Student: The starting design is an antibody Fv with these sequences: VH: QVQLQESGPGLVAPSQSLSITCTVSGFSLSSKFLNWVRQPPGKGLEWLGMITTSGSTTYNSALKSRLSISKDNSKSQVFLKMNSLHTDDTARYYCARITKGSADYWGQGTTLTVSS VL: DIVLTQSPASLSASVGETVTITCRASGNADFFLAWYQQKQGKSPQLLVYYADRLADGVPSRFSGSGSGTQYSLKINSLQPDDFGSYYCQHQWGLTGTFGGGTKLEIK

Its target is a DUF3303 domain-containing protein from the Terrabacteria group, possibly just one domain of it: MLFHITHRHDESTCPLHDEELGNATFGTVLATLEANVDNVIGAWTDPAGHRVFFVVEASDATQILMGLWPIIPAGTADIVPVLDTAKMLAAREEKLKS

Here is the predicted structure of the unmutated complex.
């Protein structure tokens, strides 16, 4: 199952100017996601907006929580199940032909 | 199907170096992390280190000065090297795949004996 | 680094009994706790991950529990095939460690 993830923090928790904290949190999170979720489709950062975005495949919500563990204390995450748009459209087209 | 297989020299003299190869199939080393673990005869499991998808490594702090892990994704191989061997390094050496934060598939292991 | 202390180091039990093995961590393991079974002469096999999740194909008579520094593996209605050694592991992201093991023997 695909999940879209938005993690948000703010100026008070931002590790951008703290090299040691940044390495332990946002510098580590991609590796911990890769070790825990089924697949990491993509990861993106908006530093000025204090946001990080992920798309992952997971079969268990615990996989996502454990993957995000390094950054959980820094902010909050919105975790939304999503569909692959191309696959969803192809499945709809096939169903309409029957 | 996921498979891991270790191969190594079997017998090595003290002070020499060890090189063990883990050959994997059924998954890509570009998508999964891999552990190295050893087990001395009649004793417990000891974590040696790991290698990430990007090739970054982390080692058991007690052994770090003697260990090196590397890989070749195109050959589906991970390598464990250990320098300055002691008789206490006699053990069965395993590689294991990391999934969901744990070792879900293990090789059969290869025995190393360090003896003069 | 986190140190894991398993207890007991060895345990004798009869078929049909229920046993509990414990793993104490020197610091908060945050549910990054796995359990493995190793039968004599064989490679370890994953039983439990994330402290309480059963790996695929593991019978429901196995269960993991715990949080923080205290974790347990419970085996209900022991079968002959359950005798062997059991290990806990903490693998947080990029580092790992094993407990000392528990040898489960038939009484």
């Amino acid at each position: 199952m695909l999940f879209h993830i938005t993690h948000r923090h703010d100026e008070s928790t931002c590790p951008l100017h703290d090299e040691e904290l940044g390495n332990a949190t946002f510098g580590t999170v991609l590796a911990t996601l890769e070790a825990n979720v089924d697949n990491v489709i993509g990861a993106w950062t908006d530093p000025a907006g204090h946001r990080v975005f992920f798309v992952v495949e997971a079969s268990d919500a615990t996989q996502i929580l454990m993957g995000l563990w390094p950054i959980i204390p820094a902010g909050t995450a919105d975790i939304v199940p999503v569909l692959d748009t191309a696959k969803m459209l192809a499945a709809r087209e096939e169903k309409l032909k029957s | 199907q996921v498979q891991l297989q270790e191969s190594g020299p079997g017998l090595v003299a003290p002070s020499q170096s060890l090189s063990i190869t883990c050959t994997v199939s059924g998954f890509s080393l570009s998508s999964k992390f891999l552990n190295w673990v050893r087990q001395p005869p009649g004793k417990g499991l000891e974590w040696l280190g790991m290698i990430t998808t990007s090739g970054s490594t982390t080692y058991n702090s007690a052994l770090k000065s003697r260990l090196s892990i590397s890989k070749d994704n195109s050959k589906s191989q991970v390598f464990l090297k250990m320098n300055s061997l002691h008789t206490d390094d006699t053990a069965r050496y395993y590689c294991a795949r990391i999934t969901k934060g744990s070792a879900d598939y293990w090789g059969q292991g290869t025995t190393l004996t360090v003896s003069s | 680094d986190i140190v894991l202390t398993q207890s007991p180091a060895s345990l004798s039990a009869s078929v049909g009994e229920t046993v509990t093995i414990t793993c104490r961590a020197s610091g908060n393991a945050d549910f990054f706790l796995a359990w493995y079974q190793q039968k004599q002469g064989k490679s370890p096999q994953l039983l439990v991950y994330y402290a309480d999740r059963l790996a695929d194909g593991v019978p429901s008579r196995f269960s993991g529990s715990g949080s923080g520094t205290q974790y347990s593996l419970k085996i209900n209605s022991l079968q002959p095939d359950d005798f062997g050694s059991y290990y806990c592991q903490h693998q947080w992201g990029l580092t790992g460690t094993f407990g000392g093991g528990t040898k489960l023997e038939i009484k």

Numbering each chain sequentially, how does the antibody sit?

Tutor: These structures and outcomes are model predictions, so experiments could show something different. The heavy chain holds the end of one target helix: Phe33 lies against target Ala31, Glu34 and Ala35, Thr53 hydrogen-bonds to Glu34, and the CDR-H3 backbone bonds to Ala35 and Asn36. Light-chain Phe32, Tyr50 and Trp92 cover a second helical stretch containing target Met66, Trp69 and Pro70.

Student: Light-chain Asp30 rests against target Trp69 and hydrogen-bonds to it. What does Asp30 to Tyr do?

Tutor: Computed binding goes down, and no reliable pose emerges. Tyrosine probably cannot reproduce the bond made by the short carboxylate. The starting design remains the baseline.

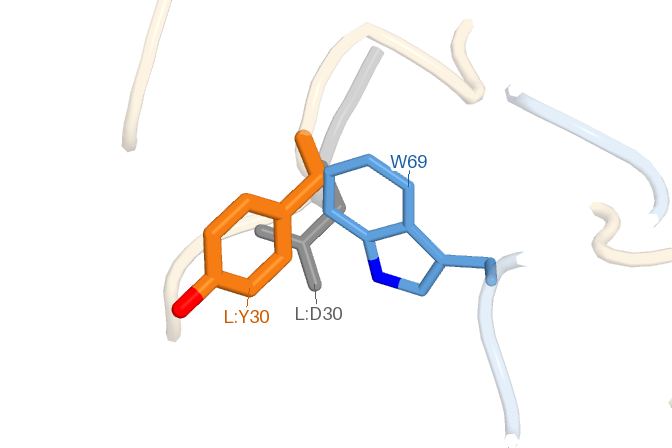
Light-chain Asp30 to Tyr beside target Trp69, with the old side chain gray, the new one orange and target residues blue. In every panel, a dashed line is a polar contact in that particular model; a bond that most other predictions lack is treated as absent in the text.

Student: Light-chain Arg53 forms a salt bridge with target Asp60 and a hydrogen bond with Thr62. What about Arg53 to Pro?

Tutor: Computed binding holds about level, so Arg53 stays. Proline makes no lasting contact, while light-chain Trp92 picks up target Thr32. The salt bridge may be worth little, as is common when water competes for both charges.

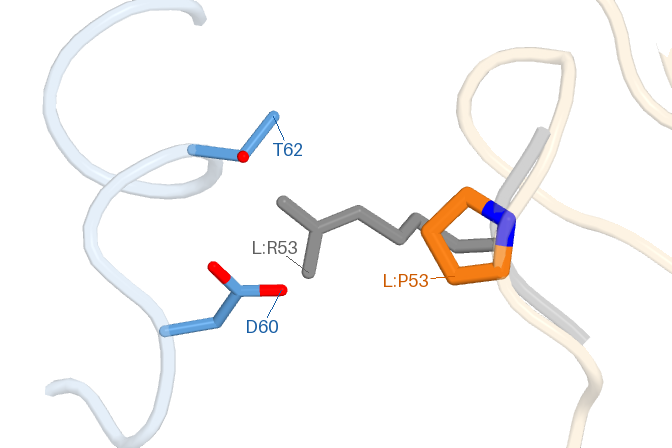
Light-chain Arg53 to Pro, with target Asp60 and Thr62.

Student: Heavy-chain Thr99, in CDR-H3, only grazes target Ala35. And Thr99 to Leu?

Tutor: Computed binding goes up, making this the baseline. Leucine just brushes target Ala35 through Asp38, but heavy-chain Lys32 now hydrogen-bonds to the target Asp38 backbone, and heavy-chain Ile98 meets Ala35. The benefit may be indirect, with leucine settling the neighboring loops.

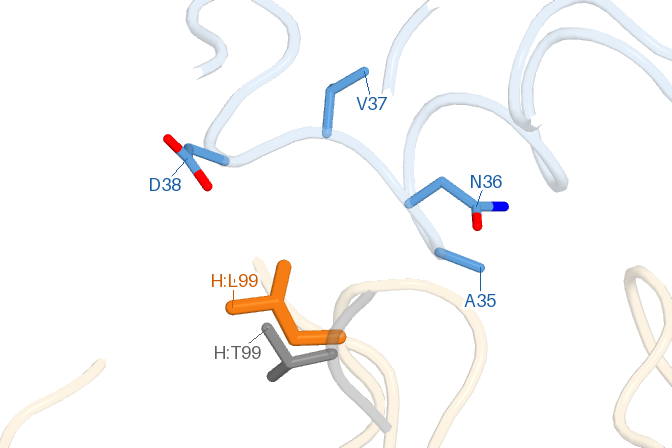
Heavy-chain Thr99 to Leu, with target Ala35, Asn36, Val37 and Asp38.

Student: Light-chain Phe31 has only a glancing contact with target Met66. How does Phe31 to Leu fare?

Tutor: There is no real change in computed binding, and Phe31 is retained. Leucine sits more closely against Met66, but that extra hydrophobic contact apparently adds little.

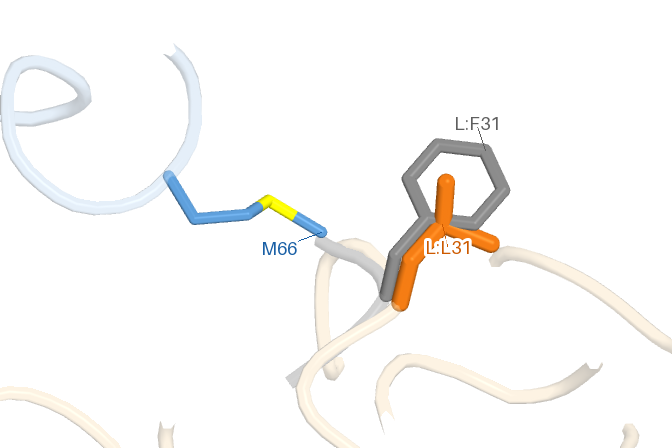
Light-chain Phe31 to Leu, with target Met66.

Student: Heavy-chain Thr53, in CDR-H2, lies against target Glu34 and hydrogen-bonds to it. What follows from Thr53 to Ala?

Tutor: Up goes computed binding, and Ala53 joins the baseline. Alanine still touches Glu34 and bonds to it through its backbone, while heavy-chain Ser54 adds backbone and side-chain bonds to the same glutamate. Heavy-chain Ser31 also reaches target Asn39, though light-chain Trp92 loses a contact with Trp69. A smaller residue probably lets the loop gather its hydrogen-bond donors around the carboxylate.

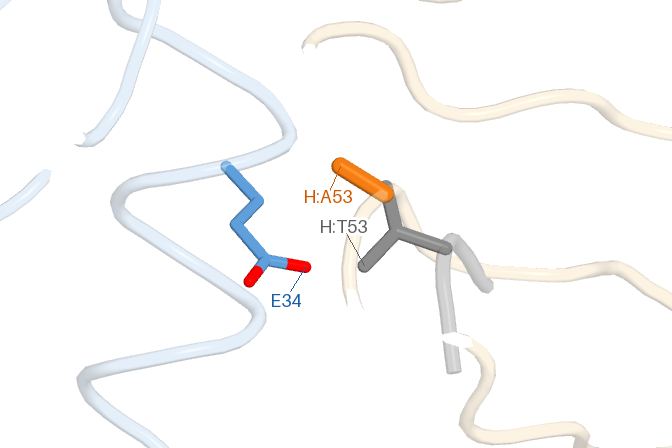
Heavy-chain Thr53 to Ala, with target Glu34.

Student: With heavy-chain Ser31 now against target Asn39, what does Ser31 to Glu do?

Tutor: It leaves computed binding about where it is, so serine stays. Glutamate touches Asn39 too, without a new bond, suggesting a tolerant position.

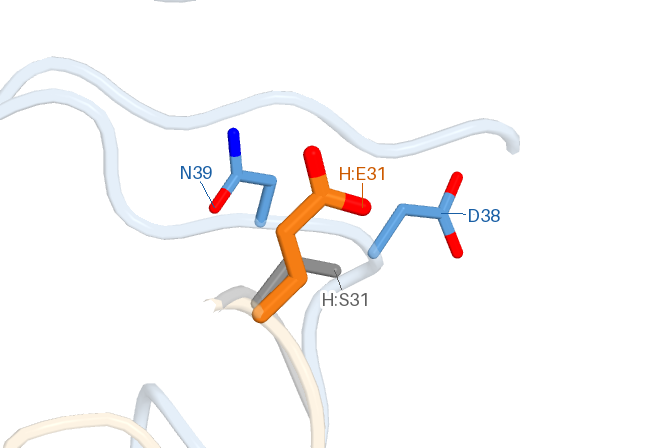
Heavy-chain Ser31 to Glu, with target Asp38 and Asn39.

Student: Consider heavy-chain Phe33 to Arg, heavy-chain Leu99 to Thr and light-chain Phe32 to Ile together. Phe33 covers target Ala31, Glu34 and Ala35, Leu99 skims Ala35 through Asp38 and Gln63, and Phe32 lies on Met66 and Trp69.

Tutor: Computed binding goes down sharply, with no trustworthy pose, and the baseline stands. The design puts a charge against two alanines, undoes a helpful substitution and removes a ring from a hydrophobic patch. Any of these could contribute.

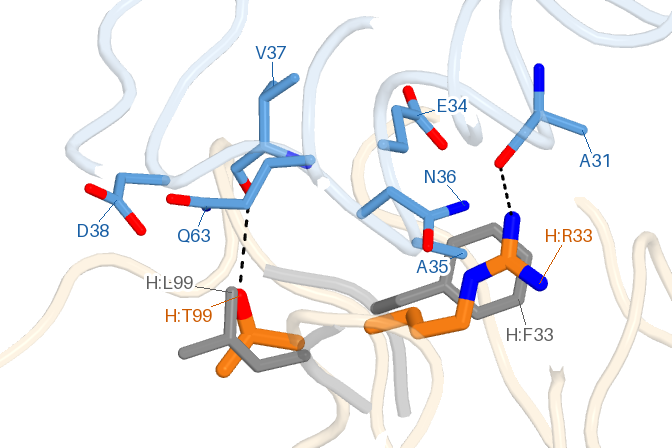
Heavy-chain Phe33 to Arg and Leu99 to Thr, with target Ala31, Glu34 through Asp38, and Gln63.

Student: In the baseline, light-chain Trp92 contacts target Thr28 and Pro70. What about Trp92 to Tyr?

Tutor: This sends computed binding up and is carried forward. Tyrosine keeps Pro70 and trades Thr28 for Trp69. Its smaller ring may fit better against that nonpolar pair.

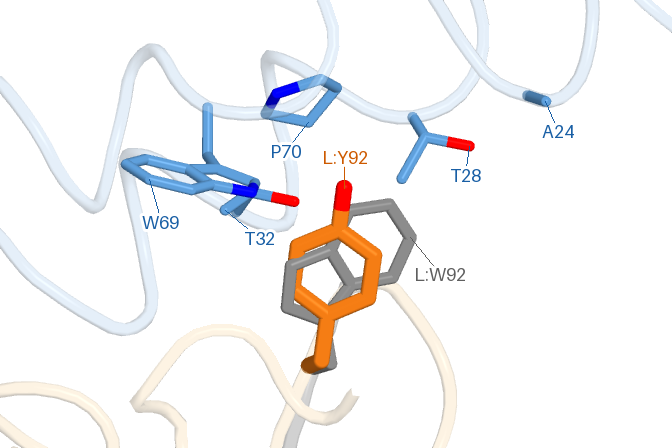
Light-chain Trp92 to Tyr, with target Ala24, Thr28, Thr32, Trp69 and Pro70.

Student: Heavy-chain Lys100 and Gly101 both bond backbone to backbone with target Ala35. Lys100 also touches Gln63, and the Gly101 backbone bonds to Asn36. Suppose we combine Lys100 to Asn, Gly101 to Ser and light-chain Phe31 to Tyr, at the position grazing target Met66?

Tutor: Computed binding goes up, and all three enter the baseline. The backbone bonds persist, Asn100 hydrogen-bonds to target Gln63, and Ser101 adds a bond to Asn36. Tyr31 still only grazes Met66, and heavy-chain Phe33 loses target Ala31. Short polar side chains plausibly suit the two target amides, but no substitution can be credited alone.

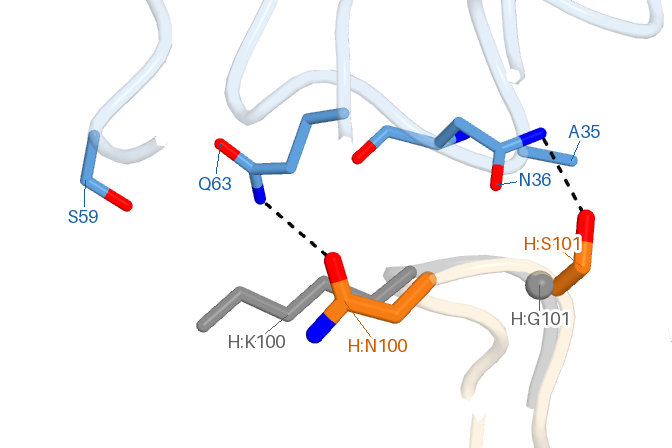
Heavy-chain Lys100 to Asn and Gly101 to Ser, with target Ala35, Asn36, Ser59 and Gln63.

Student: What about heavy-chain Ser54 to Gly with light-chain Phe32 to Asp and Tyr92 to Trp? Ser54 bonds to target Glu34, Phe32 covers Met66 and Trp69, and Tyr92 meets Trp69 and Pro70.

Tutor: Together they take computed binding far down, so none is kept. Gly54 scarcely reaches Glu34, and Asp32 retains only Met66, although Trp92 touches Met66, Trp69 and Pro70. Contacts from heavy-chain Ser31 to target Asn39 and light-chain Arg53 to Thr62 also loosen. Lost glutamate bonds and a charge on the hydrophobic patch are both likely costs.

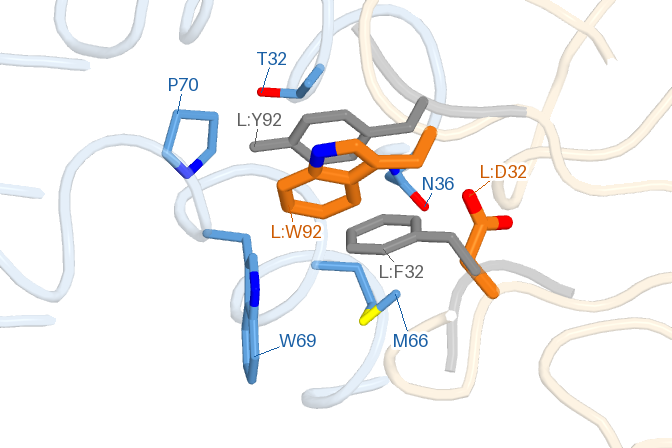
Light-chain Tyr92 to Trp and Phe32 to Asp, with target Thr32, Asn36, Met66, Trp69 and Pro70.

Student: Heavy-chain Thr52 lightly touches target Ala31 and Glu34. How does Thr52 to Tyr compare?

Tutor: Computed binding goes down, and threonine stays. The ring rests on Ala31, but heavy-chain Ala53 no longer nestles against Glu34, and Ser54 loses its bonds to it. The added bulk seems to push the loop off the glutamate.

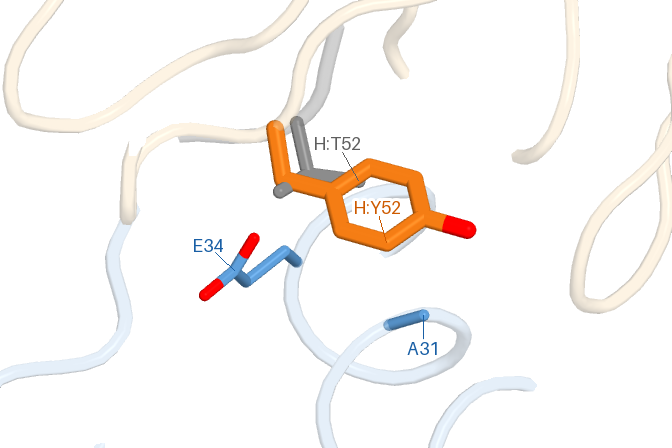
Heavy-chain Thr52 to Tyr, with target Ala31 and Glu34.

Student: Light-chain Arg53 still pairs with target Asp60 and bonds to Thr62. And Arg53 to Lys?

Tutor: Computed binding is essentially unchanged, as is the baseline. Lysine makes no salt bridge and merely brushes Thr62. As with proline, this suggests that arginine's bonds contribute little.

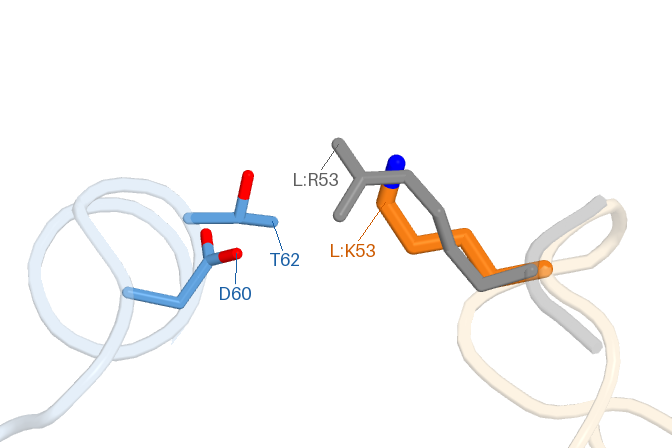
Light-chain Arg53 to Lys, with target Asp60 and Thr62.

Student: Light-chain Phe32 lies on target Met66 and Trp69, and light-chain Leu94 on Ala31. What happens with Phe32 to Asn plus Leu94 to Val?

Tutor: Computed binding goes down steeply, and both are left behind. Asn32 hardly reaches Met66 and misses Trp69, while Val94 only skims Ala31. Every design lacking Phe32 so far fares much worse, which suggests that its ring matters, though other substitutions always accompany its loss.

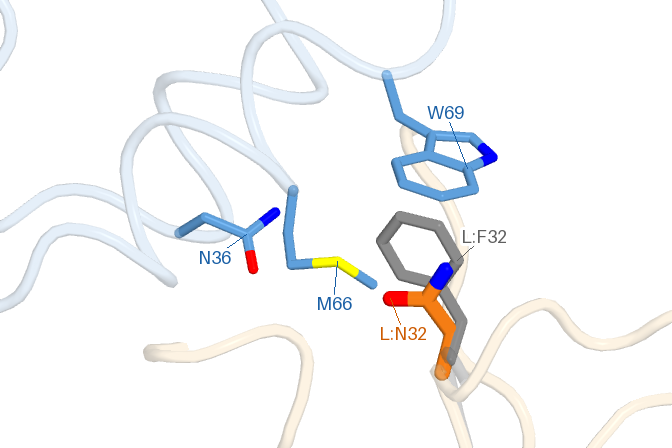
Light-chain Phe32 to Asn, with target Asn36, Met66 and Trp69.

Student: Heavy-chain Ser101 hydrogen-bonds to target Ala35 and Asn36. What does Ser101 to Met give?

Tutor: Computed binding goes a long way down, so Ser101 remains. Methionine presses against target Thr32, Ala35 and Asn36 and keeps the Ala35 backbone bond, but the bonds to Asn36 vanish. Heavy-chain Phe33 regains target Ala31, while Ser54 loses its bonds to Glu34. A long nonpolar side chain probably crowds this polar site and shifts the heavy chain.

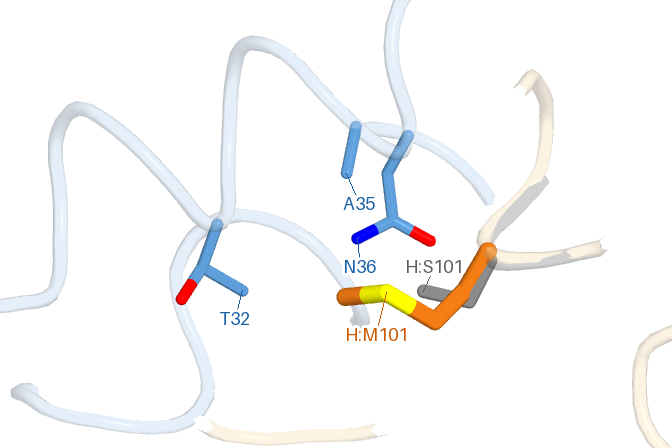
Heavy-chain Ser101 to Met, with target Thr32, Ala35 and Asn36.

Student: Heavy-chain Phe33 rests on target Glu34 and Ala35, and light-chain Leu94 on Ala31. How about Phe33 to Val with Leu94 to Tyr?

Tutor: With that pair, computed binding goes up, and it becomes the baseline. Both new residues touch the same target residues as before, so the contacts don't explain the gain. Shrinking one side chain while enlarging the other may improve the fit along the helix.

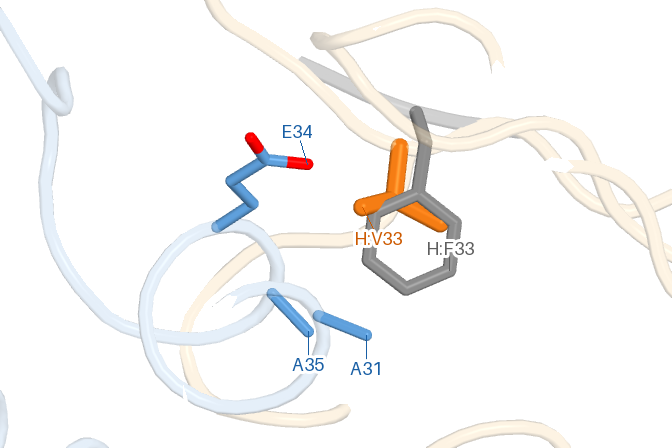
Heavy-chain Phe33 to Val, with target Ala31, Glu34 and Ala35.

Student: Light-chain Gly93 makes a backbone hydrogen bond to target Thr32. What about Gly93 to Leu?

Tutor: Computed binding goes down, and glycine is kept. Leucine contacts target Thr28 and Pro70, light-chain Tyr94 gains Thr28, and heavy-chain Thr52 settles on Ala31, but the Thr32 bond disappears. Glycine probably allows a close backbone approach that the added contacts cannot replace.

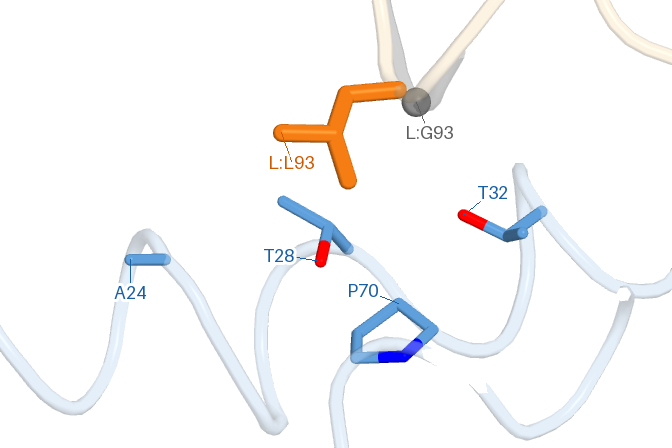
Light-chain Gly93 to Leu, with target Ala24, Thr28, Thr32 and Pro70.

Student: Which design is best overall?

Tutor: The current baseline, with a confidently modelled interface and computed binding far above the start. It carries heavy-chain Val33, Ala53, Leu99, Asn100 and Ser101, and light-chain Tyr31, Tyr92 and Tyr94: VH: QVQLQESGPGLVAPSQSLSITCTVSGFSLSSKVLNWVRQPPGKGLEWLGMITASGSTTYNSALKSRLSISKDNSKSQVFLKMNSLHTDDTARYYCARILNSSADYWGQGTTLTVSS VL: DIVLTQSPASLSASVGETVTITCRASGNADYFLAWYQQKQGKSPQLLVYYADRLADGVPSRFSGSGSGTQYSLKINSLQPDDFGSYYCQHQYGYTGTFGGGTKLEIK

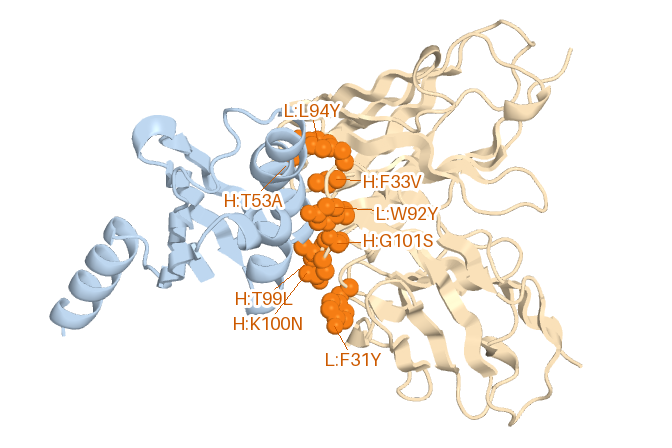
The whole final complex, with the target pale blue, the binder pale orange and side chains that differ from the start as orange spheres.

Student: So what does this target want from a binder?

Tutor: The predictions favor small residues that let loops form hydrogen bonds at close range. On the heavy chain, Thr52, Ala53 and Ser54 surround target Glu34, while Asn100 and Ser101 engage target Ala35, Asn36 and Gln63. Nonpolar Val33 and Ile98 cover target Ala35, with Leu99 apparently supporting the loops.

On the light chain, they favor aromatics: Phe32 and Tyr92 over target Met66, Trp69 and Pro70, Tyr94 on Ala31, and the untested Tyr50 between Asn36 and Met66. Asp30 bonds to target Trp69, and Gly93 to Thr32. Position 31 in either chain and light-chain 53 look tolerant.

The predictions argue against bulk at heavy-chain 52 and 101 or light-chain 30 and 93, and, less certainly, against giving up the ring of light-chain Phe32. Here, extra nonpolar contact is not predicted to make up for lost hydrogen bonds to target Thr32, Glu34 or Asn36.